# Fitting a helical minibinder to a bacterial GFA family protein

The site on this bacterial GFA family protein posed a problem of mixed chemistry. Tryptophans, isoleucines and prolines offered nonpolar surface, but acidic and basic side chains lay among them, on strands and loops. A binder had to cover the greasy parts without leaving nearby charges buried and unpaired.

Target sequence: MNIDKINGSCLCKQIAFTLILPVQWVAHCHCSMCRKAQGAPFVTWVGVLKKNFVLNLYKSLTDYHSSPDAQRSFCSICGSPLFFQSKRWPEEIHITRASLPDNTNLQPTAHCFYSDKAPWIDIHDSLPKKGGISGIEPL

Starting minibinder: QLSASAIFDLQNARRYFRKLKITAKELKEARNNGGDDEEKEALREDAEFDYYVLMEILKELRKESGGDDDIDEFIRKVMKELADIRRIINQ

Structure prediction before any mutation:
């Protein structure tokens, strides 16, 4: 039996994990919290059910509780931001696309929280732009 | 051959539907068991929000389906269950 798996890591590889396909979604997040937390104009996330996520190496994994309901995880050695979890989605873990191999066929299907887009970048792809109160409503 | 927008909306309709079913069940159980009033109101507010978002996604998904039988069947199944969930929220 073949099981489709994708391995990911932080920059220094001291945190390593495996995703079991399928993922739930892939999208570009423009929300201001993601921008500040990642130091980036937007962040591509991969949403995975927790049951399909295996943490293989994790001694340097550190959590920041950004609210009572949310935490962000990163490597204490290299600083790579890796995961986001929220009580809003108790069955999911969100993983930075950049922590996965480039050639993995995990393509984003939308821009979310687009109303918060950083003013210093231009977006020229044809992906739908979602927003509203939920961040994923049609604009 | 679904568009990127339809794929996104289907994925999120499934996410919100799954979450809404859980929240509605918890609300019904909290009401039946004499649960804390603050907990019941928080559950009702969460369910109301999820219901609203799911309905907006389903409206867009119907426009995007292009006659895809699986999407149309999914929408019909969800709408049938949403009638029951609406009644739970409104209690």
């Amino acid at each position: 039996m073949n099981i489709d798996k994708i391995n990911g890591s932080c920059l220094c590889k001291q945190i390593a994990f495996t995703l079991i396909l399928p993922v739930q979604w892939v999208a570009h997040c423009h929300c201001s919290m993601c921008r500040k937390a990642q130091g980036a104009p937007f962040v591509t996330w991969v949403g995975v059910l927790k049951k399909n996520f295996v943490l293989n190496l994790y001694k340097s994994l550190t959590d920041y509780h950004s609210s009572p309901d949310a935490q962000r995880s990163f490597c204490s050695i290299c600083g790579s931001p890796l995961f986001f979890q929220s009580k809003r989605w108790p069955e999911e873990i969100h993983i930075t696309r950049a922590s996965l191999p480039d050639n993995t066929n995990l393509q984003p299907t939308a821009h979310c929280f687009y109303s918060d887009k950083a003013p210093w970048i231009d977006i020229h792809d044809s992906l739908p732009k979602k927003g509203g109160i939920s961040g994923i409503e049609p604009l | 051959q679904l568009s990127a927008s339809a794929i996104f909306d289907l994925q999120n309709a499934r996410r919100y539907f799954r979450k809404l079913k859980i929240t509605a069940k918890e609300l019904k159980e909290a009401r039946n068991n004499g649960g804390d009033d603050e907990e019941k109101e928080a559950l009702r507010e969460d369910a109301e929000f999820d219901y609203y978002v799911l309905m907006e996604i389903l409206k867009e998904l119907r426009k995007e389906s292009g006659g895809d039988d699986d999407i149309d069947e999914f929408i019909r199944k969800v709408m049938k269950e949403l009638a029951d969930i609406r009644r739970i929220i409104n209690q």

The 91-residue binder met the target with its first and second helices. Each variant was made from the incumbent, the best design up to that point, and compared with it. All structures and changes in binding described here were computed, and none was measured.

## Ser5Ala and Arg18Lys

On the binder's first helix, Ser5 rested against target Pro128, and Arg18 formed salt bridges with target Glu91 and Glu92. Swapping them for alanine and lysine was predicted to diminish binding sharply. The variant had no reliable pose, and either swap could have been responsible.

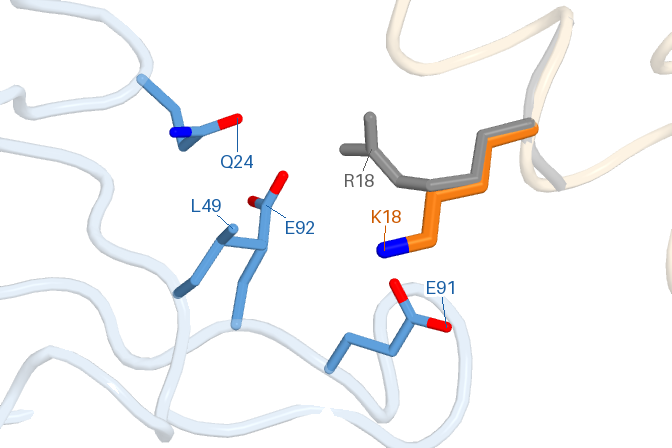
Arg18Lys overlaid on the earlier pose near target Glu91 and Glu92, with the old side chain gray, the new one orange and target residues blue. Throughout, dashed lines are the polar contacts of just the one model drawn; only those that persist from model to model count as bonds in the text.

## Ser5Ala

This variant removed only the hydroxyl of binder Ser5, next to target Pro128. It ranked far lower and could not be placed with confidence. Alanine usually suits both a helix and a nonpolar neighbor, so the contacts offered no explanation.

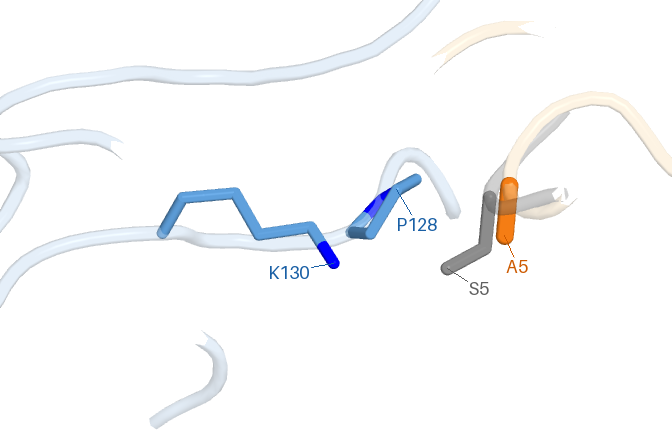
Ser5Ala overlaid on the earlier pose, beside target Pro128 and Lys130.

## Arg15Gln and Asp46Phe

Binder Arg15 lay against target Trp25 and Trp89 while pairing with Glu92. It became glutamine, and Asp46, which grazed target Arg88 from the second helix, became phenylalanine. Computed binding went down steeply, with no trustworthy pose. Arginine can lie along aromatic rings and still reach an acid, a dual role that the shorter, neutral glutamine probably could not fill, though Phe46 may also have contributed.

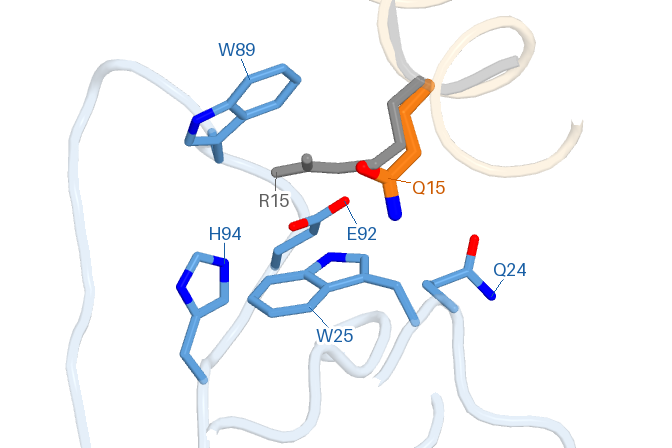
Arg15Gln overlaid on the earlier pose, among target Trp25, Trp89 and Glu92.

## Val53Asp

Val53, on the binder's second helix, packed against target Ser134 and Ile136. Aspartate here was computed to be highly unfavorable, and the docking became uncertain. The likely cost was pressing a carboxylate, which needs water or polar partners, against the hydrocarbon of Ile136.

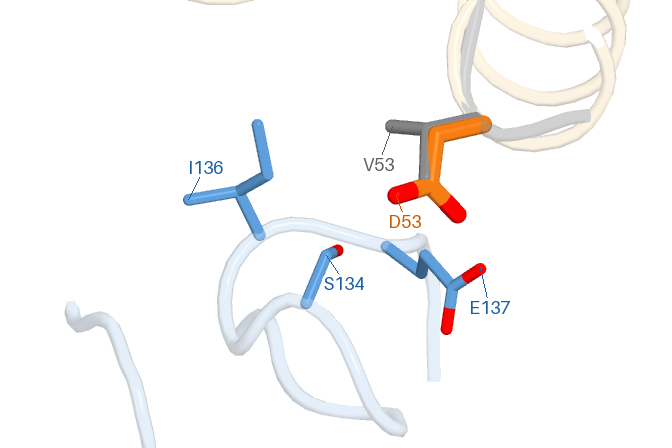
Val53Asp overlaid on the earlier pose, near target Ser134, Ile136 and Glu137.

## Arg15Gly and Phe49Pro

Glycine replaced binder Arg15 at the target's tryptophans and Glu92, while proline replaced binder Phe49, which lay on target Arg88, Ile133 and Ser134. The pair was predicted to weaken binding greatly, and no dependable complex emerged. Both swaps removed large contact surfaces and put helix-destabilizing residues inside helices, so packing and fold may both have suffered.

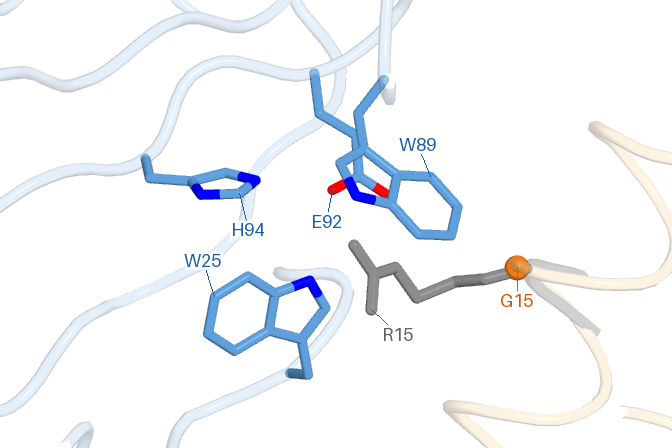
Arg15Gly overlaid on the earlier pose, facing target Trp25, Trp89 and Glu92.

## Arg15Phe, Arg18Gln, Phe49Met and Glu64Tyr

Binder Arg15 and Arg18, the partners of target Glu91 and Glu92, became phenylalanine and glutamine. Phe49, on target Arg88, Ile133 and Ser134, became methionine, and Glu64, which brushed target Lys130, became tyrosine. The variant ranked much lower and lacked a credible pose. Leaving the glutamates without their positive partners was a plausible cause, though the swaps were not separated.

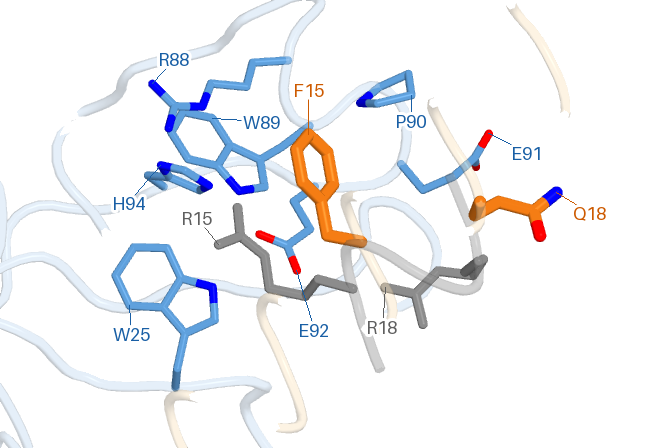
Arg15Phe and Arg18Gln near target Trp25, Trp89, Glu91 and Glu92.

## Phe49Tyr

This swap added a hydroxyl to the binder ring that covered target Arg88, Ile133 and Ser134. Computed binding was essentially unchanged, and the incumbent stayed. Tyr49 kept the same neighbors, while binder Ile57 settled against target Ile136. The ring apparently did the work, with the hydroxyl merely tolerated.

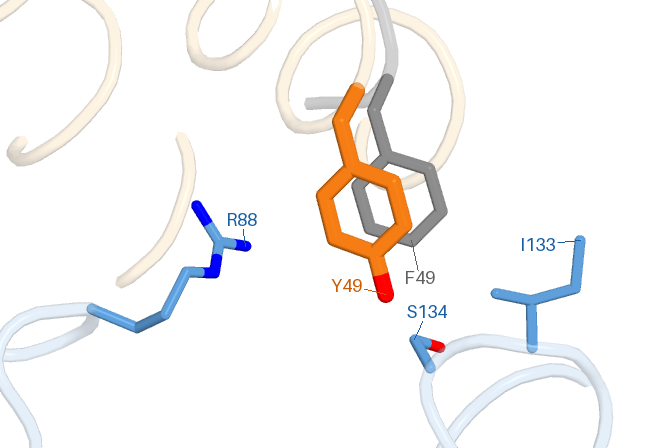
Phe49Tyr beside target Arg88, Ile133 and Ser134.

## Ala4Pro, Arg18Lys, Ile22Arg and Ile57Val

Binder Ala4 touched target Thr109, and Arg18 paired with target Glu91 and Glu92. Binder Ile22 and Ile57 only skimmed target Glu91 and Ile136, respectively. Changing these to proline, lysine, arginine and valine, in that order, was predicted to boost binding, and the variant became the incumbent.

Pro4 kept Thr109 and reached target Leu127, and binder Ile7 also came to rest on Thr109. Lys18 gave up Glu92 but held Glu91, which gained a salt bridge from Arg22. Val57 remained peripheral. Proline is readily accommodated in a helix's first turn, and arginine suits an acidic neighbor better than isoleucine does. Either could have helped, but no swap could be credited alone.

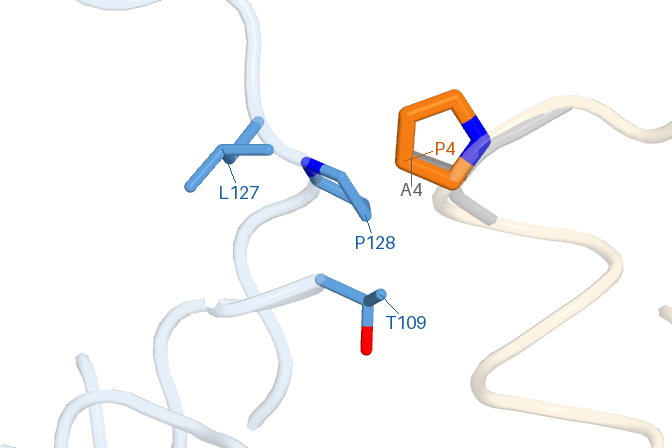
Ala4Pro near target Thr109, Leu127 and Pro128.

## Phe8Leu, Asp9Met, Tyr16Arg and Lys19Glu

Binder Phe8 sat among target Ala110, Cys112, Lys130 and Ile136, and Asp9 paired with Lys130. Binder Tyr16 lay on target Trp89 and Ile136, while Lys19 touched Trp89 and the like-charged Arg88. Swapping them for leucine, methionine, arginine and glutamate was computed to be strongly unfavorable.

The binder adopted a different pose, in which Arg16 hydrogen-bonded to target Asn56 and the other new residues made no lasting contact. Any benefit from reversing the charge near Arg88 was probably outweighed by losing the rings and the salt bridge.

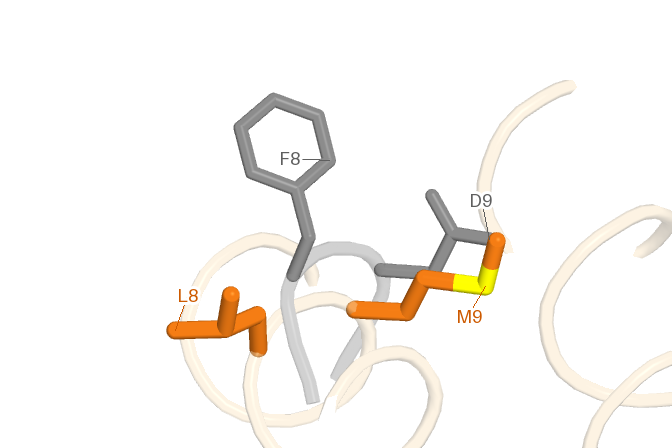
Phe8Leu and Asp9Met with the old binder overlaid on the new pose, and no target residue near enough to be drawn.

## Glu60Trp

Binder Glu60, on the second helix, leaned against target Pro138. With tryptophan in its place, computed binding went far down. The pose changed, taking Trp60 to target Leu57, Tyr58 and Lys59. The large ring may have favored a competing patch, a reminder that new contacts need not mean a better complex.

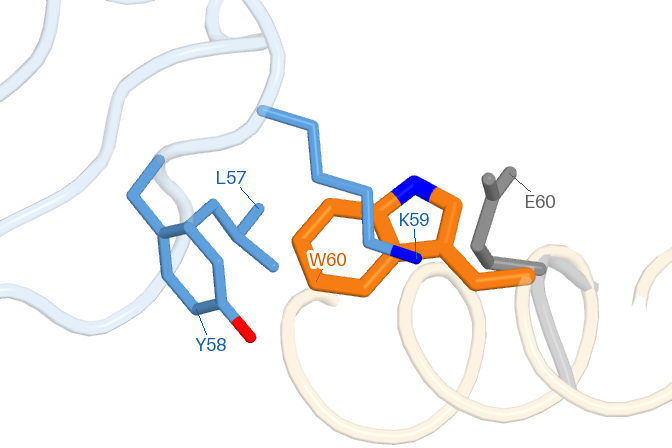
Glu60Trp with the old binder overlaid on the new pose, near target Leu57, Tyr58 and Lys59.

## Ser5Ala and Asp46Glu

Binder Ser5, against target Pro128, became alanine, and Asp46, at the fringe of target Arg88, became glutamate. This variant ranked higher and took over as the incumbent.

Ala5 still packed on Pro128, Glu46 still hardly reached Arg88, and binder Gln11 lost its hydrogen bond to the backbone of target Gln24. These contacts did not explain the gain, although both new residues favor helices more than the old ones. Ser5Ala alone had ranked far lower in the starting design, so its effect seemed to depend on the surrounding sequence.

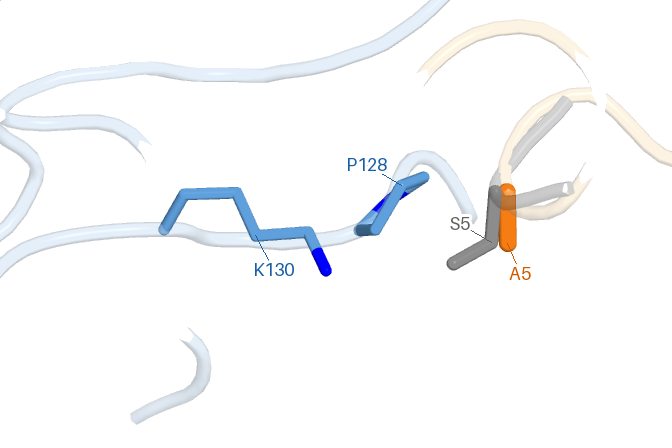
Ser5Ala beside target Pro128 and Lys130.

## Phe8Trp and Gln11Ile

Binder Phe8, surrounded by target Thr109, Ala110, Cys112, Lys130 and Ile136, grew to tryptophan, while Gln11, against target Trp25, became isoleucine. The swaps were predicted to weaken binding severely, leaving no convincing pose. Tryptophan may have been too bulky, and the branched isoleucine may have fitted poorly beside Trp25.

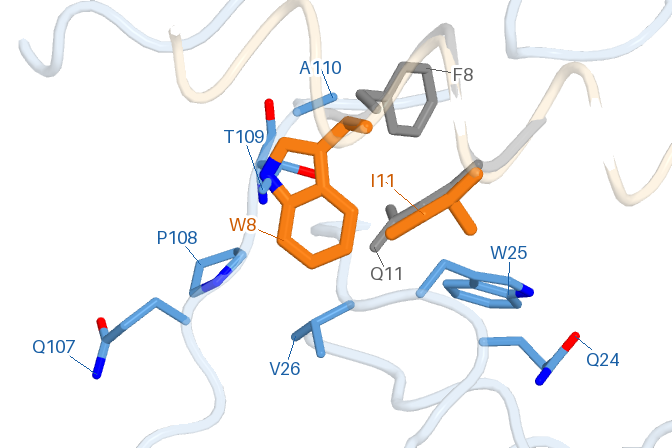
Phe8Trp and Gln11Ile overlaid on the earlier pose, near target Gln24, Trp25, Thr109 and Ala110.

## Asp9Trp and Tyr16Lys

Tryptophan replaced binder Asp9, the partner of target Lys130, and lysine replaced binder Tyr16, which covered target Trp89 and Ile136. The variant ranked far below the incumbent, with its placement unresolved. It gave up a salt bridge and exchanged a ring for a positive charge near target Arg88, and either change could have been costly.

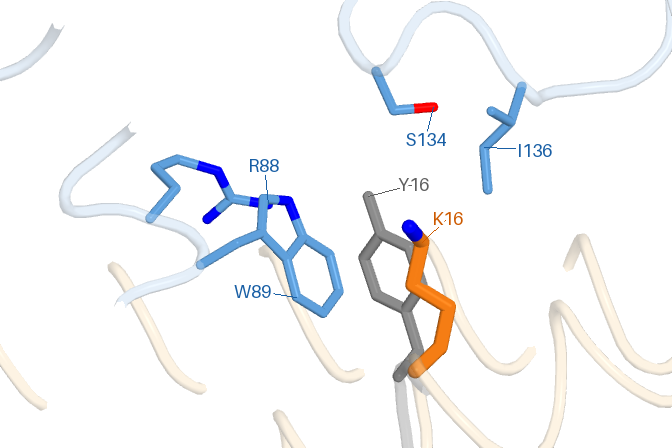
Tyr16Lys overlaid on the earlier pose, near target Arg88, Trp89 and Ile136.

## Phe8Met

Only binder Phe8 changed, at its seat between target Thr109, Ala110, Cys112, Lys130 and Ile136. Methionine was predicted to diminish binding greatly, and no reliable pose was found. Since methionine is also nonpolar, the position probably needed the flat, rigid shape of the phenyl ring.

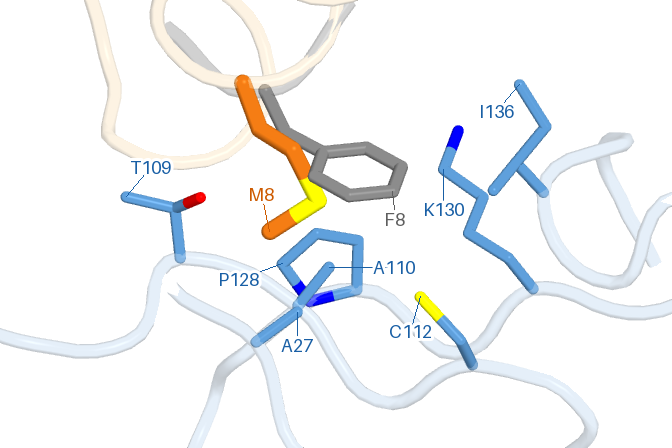
Phe8Met overlaid on the earlier pose, among target Thr109, Ala110, Cys112, Lys130 and Ile136.

## Phe8Tyr, Arg22Ser, Tyr52Arg and Glu60Trp

Binder Phe8, in that same hollow, became tyrosine, and Arg22, paired with target Glu91, became serine. Tyr52, hydrogen-bonded to target Glu137, became arginine, and Glu60, on target Pro138, became tryptophan. Together they were computed to be unfavorable.

Tyr8 kept target Ala110, Lys130 and Ile136 and reached Ala27, but lost Thr109 and Cys112. Ser22 and Arg52 had no stable partners. Trp60 stayed on Pro138 this time, so tryptophan there did not always displace the binder. New salt bridges, from binder Glu46 to target Arg88 and binder Glu64 to target Lys130, apparently did not offset the losses.

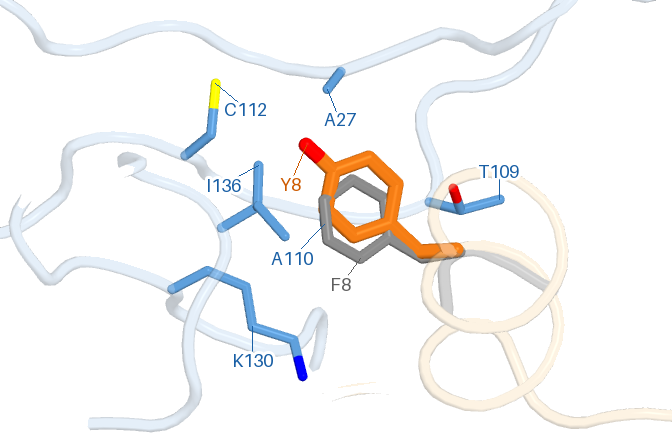
Phe8Tyr among target Ala27, Thr109, Ala110, Cys112, Lys130 and Ile136.

## Tyr52Lys

Tyr52, on the binder's second helix, made a hydrogen bond with target Glu137. Lysine here was predicted to strengthen binding, and the variant became the incumbent.

Lys52 made no persistent target contact, but binder Gln11 regained its hydrogen bond to the backbone of target Gln24. A slight resettling of the binder, or a loose attraction to Glu137, may have helped. The tyrosine's hydrogen bond was evidently dispensable.

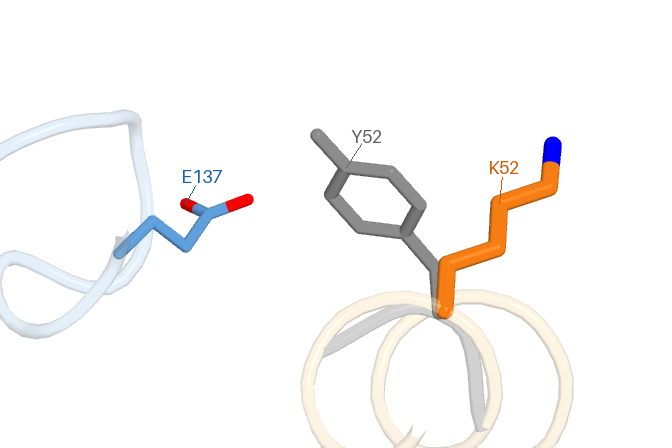
Tyr52Lys near target Glu137.

## Phe8Arg, Asp9Gln, Lys18Phe and Val53Met

Binder Phe8, on target Ala110, Cys112, Lys130 and Ile136, became arginine. Asp9 and Lys18, paired with target Lys130 and Glu91, became glutamine and phenylalanine. Val53, against target Ser134, Ile136 and Glu137, became methionine. Computed binding went down heavily, with no well-defined pose. Putting a positive charge beside Lys130 while removing its acidic partner was a likely contributor.

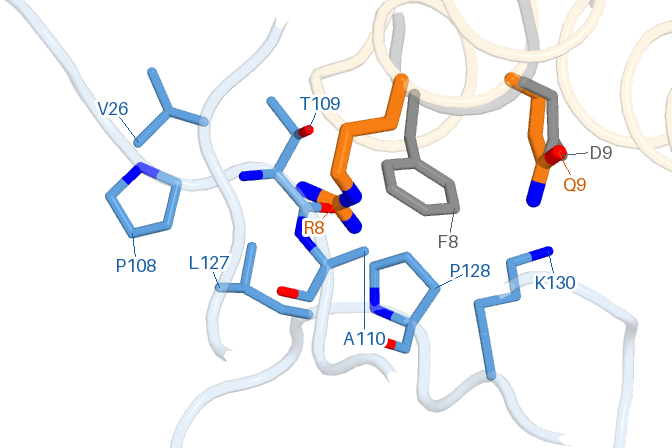
Phe8Arg and Asp9Gln overlaid on the earlier pose, near target Thr109, Ala110 and Lys130.

## The resulting design

The best design carried Ala4Pro, Ser5Ala, Arg18Lys, Ile22Arg, Asp46Glu, Tyr52Lys and Ile57Val. It ranked far higher than the starting design, and its interface was predicted with confidence.

Final minibinder: QLSPAAIFDLQNARRYFKKLKRTAKELKEARNNGGDDEEKEALREEAEFDYKVLMEVLKELRKESGGDDDIDEFIRKVMKELADIRRIINQ

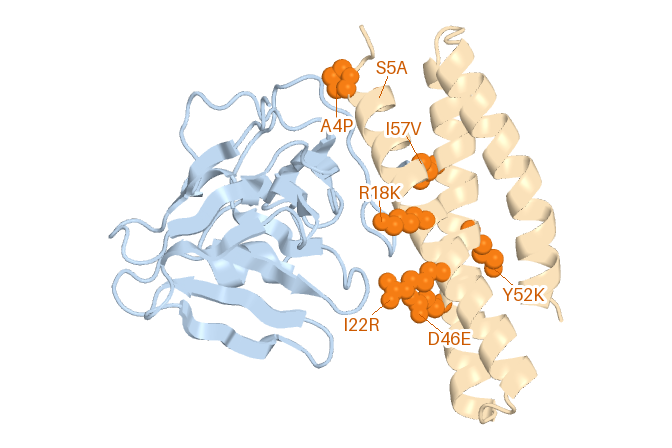
The whole final complex, with the target pale blue, the binder pale orange and side chains that differ from the start as orange spheres.

## What this target wants from a binder

The predictions favored keeping the central contacts and adjusting the edges. On the binder's first helix, that meant phenylalanine at position 8 against target Ala110, Cys112, Lys130 and Ile136, with Asp9 pairing with Lys130. It also meant Arg15 spanning target Trp25, Trp89 and Glu92, and Tyr16 covering Trp89 and Ile136, although these and Asp9 were only changed alongside other residues. On the second helix, position 49 accepted phenylalanine or tyrosine, and position 53 favored valine over aspartate beside target Ile136.

At the edges, the favored design had Pro4 against target Thr109 and Leu127, positive side chains at positions 18 and 22 facing target Glu91, and lysine at position 52. The predictions argued against replacing Phe8, putting an acid at position 53, adding tryptophan at position 60, or stripping the target's charges of their partners. As Ser5Ala showed, a swap's predicted effect in one sequence may not carry over to another.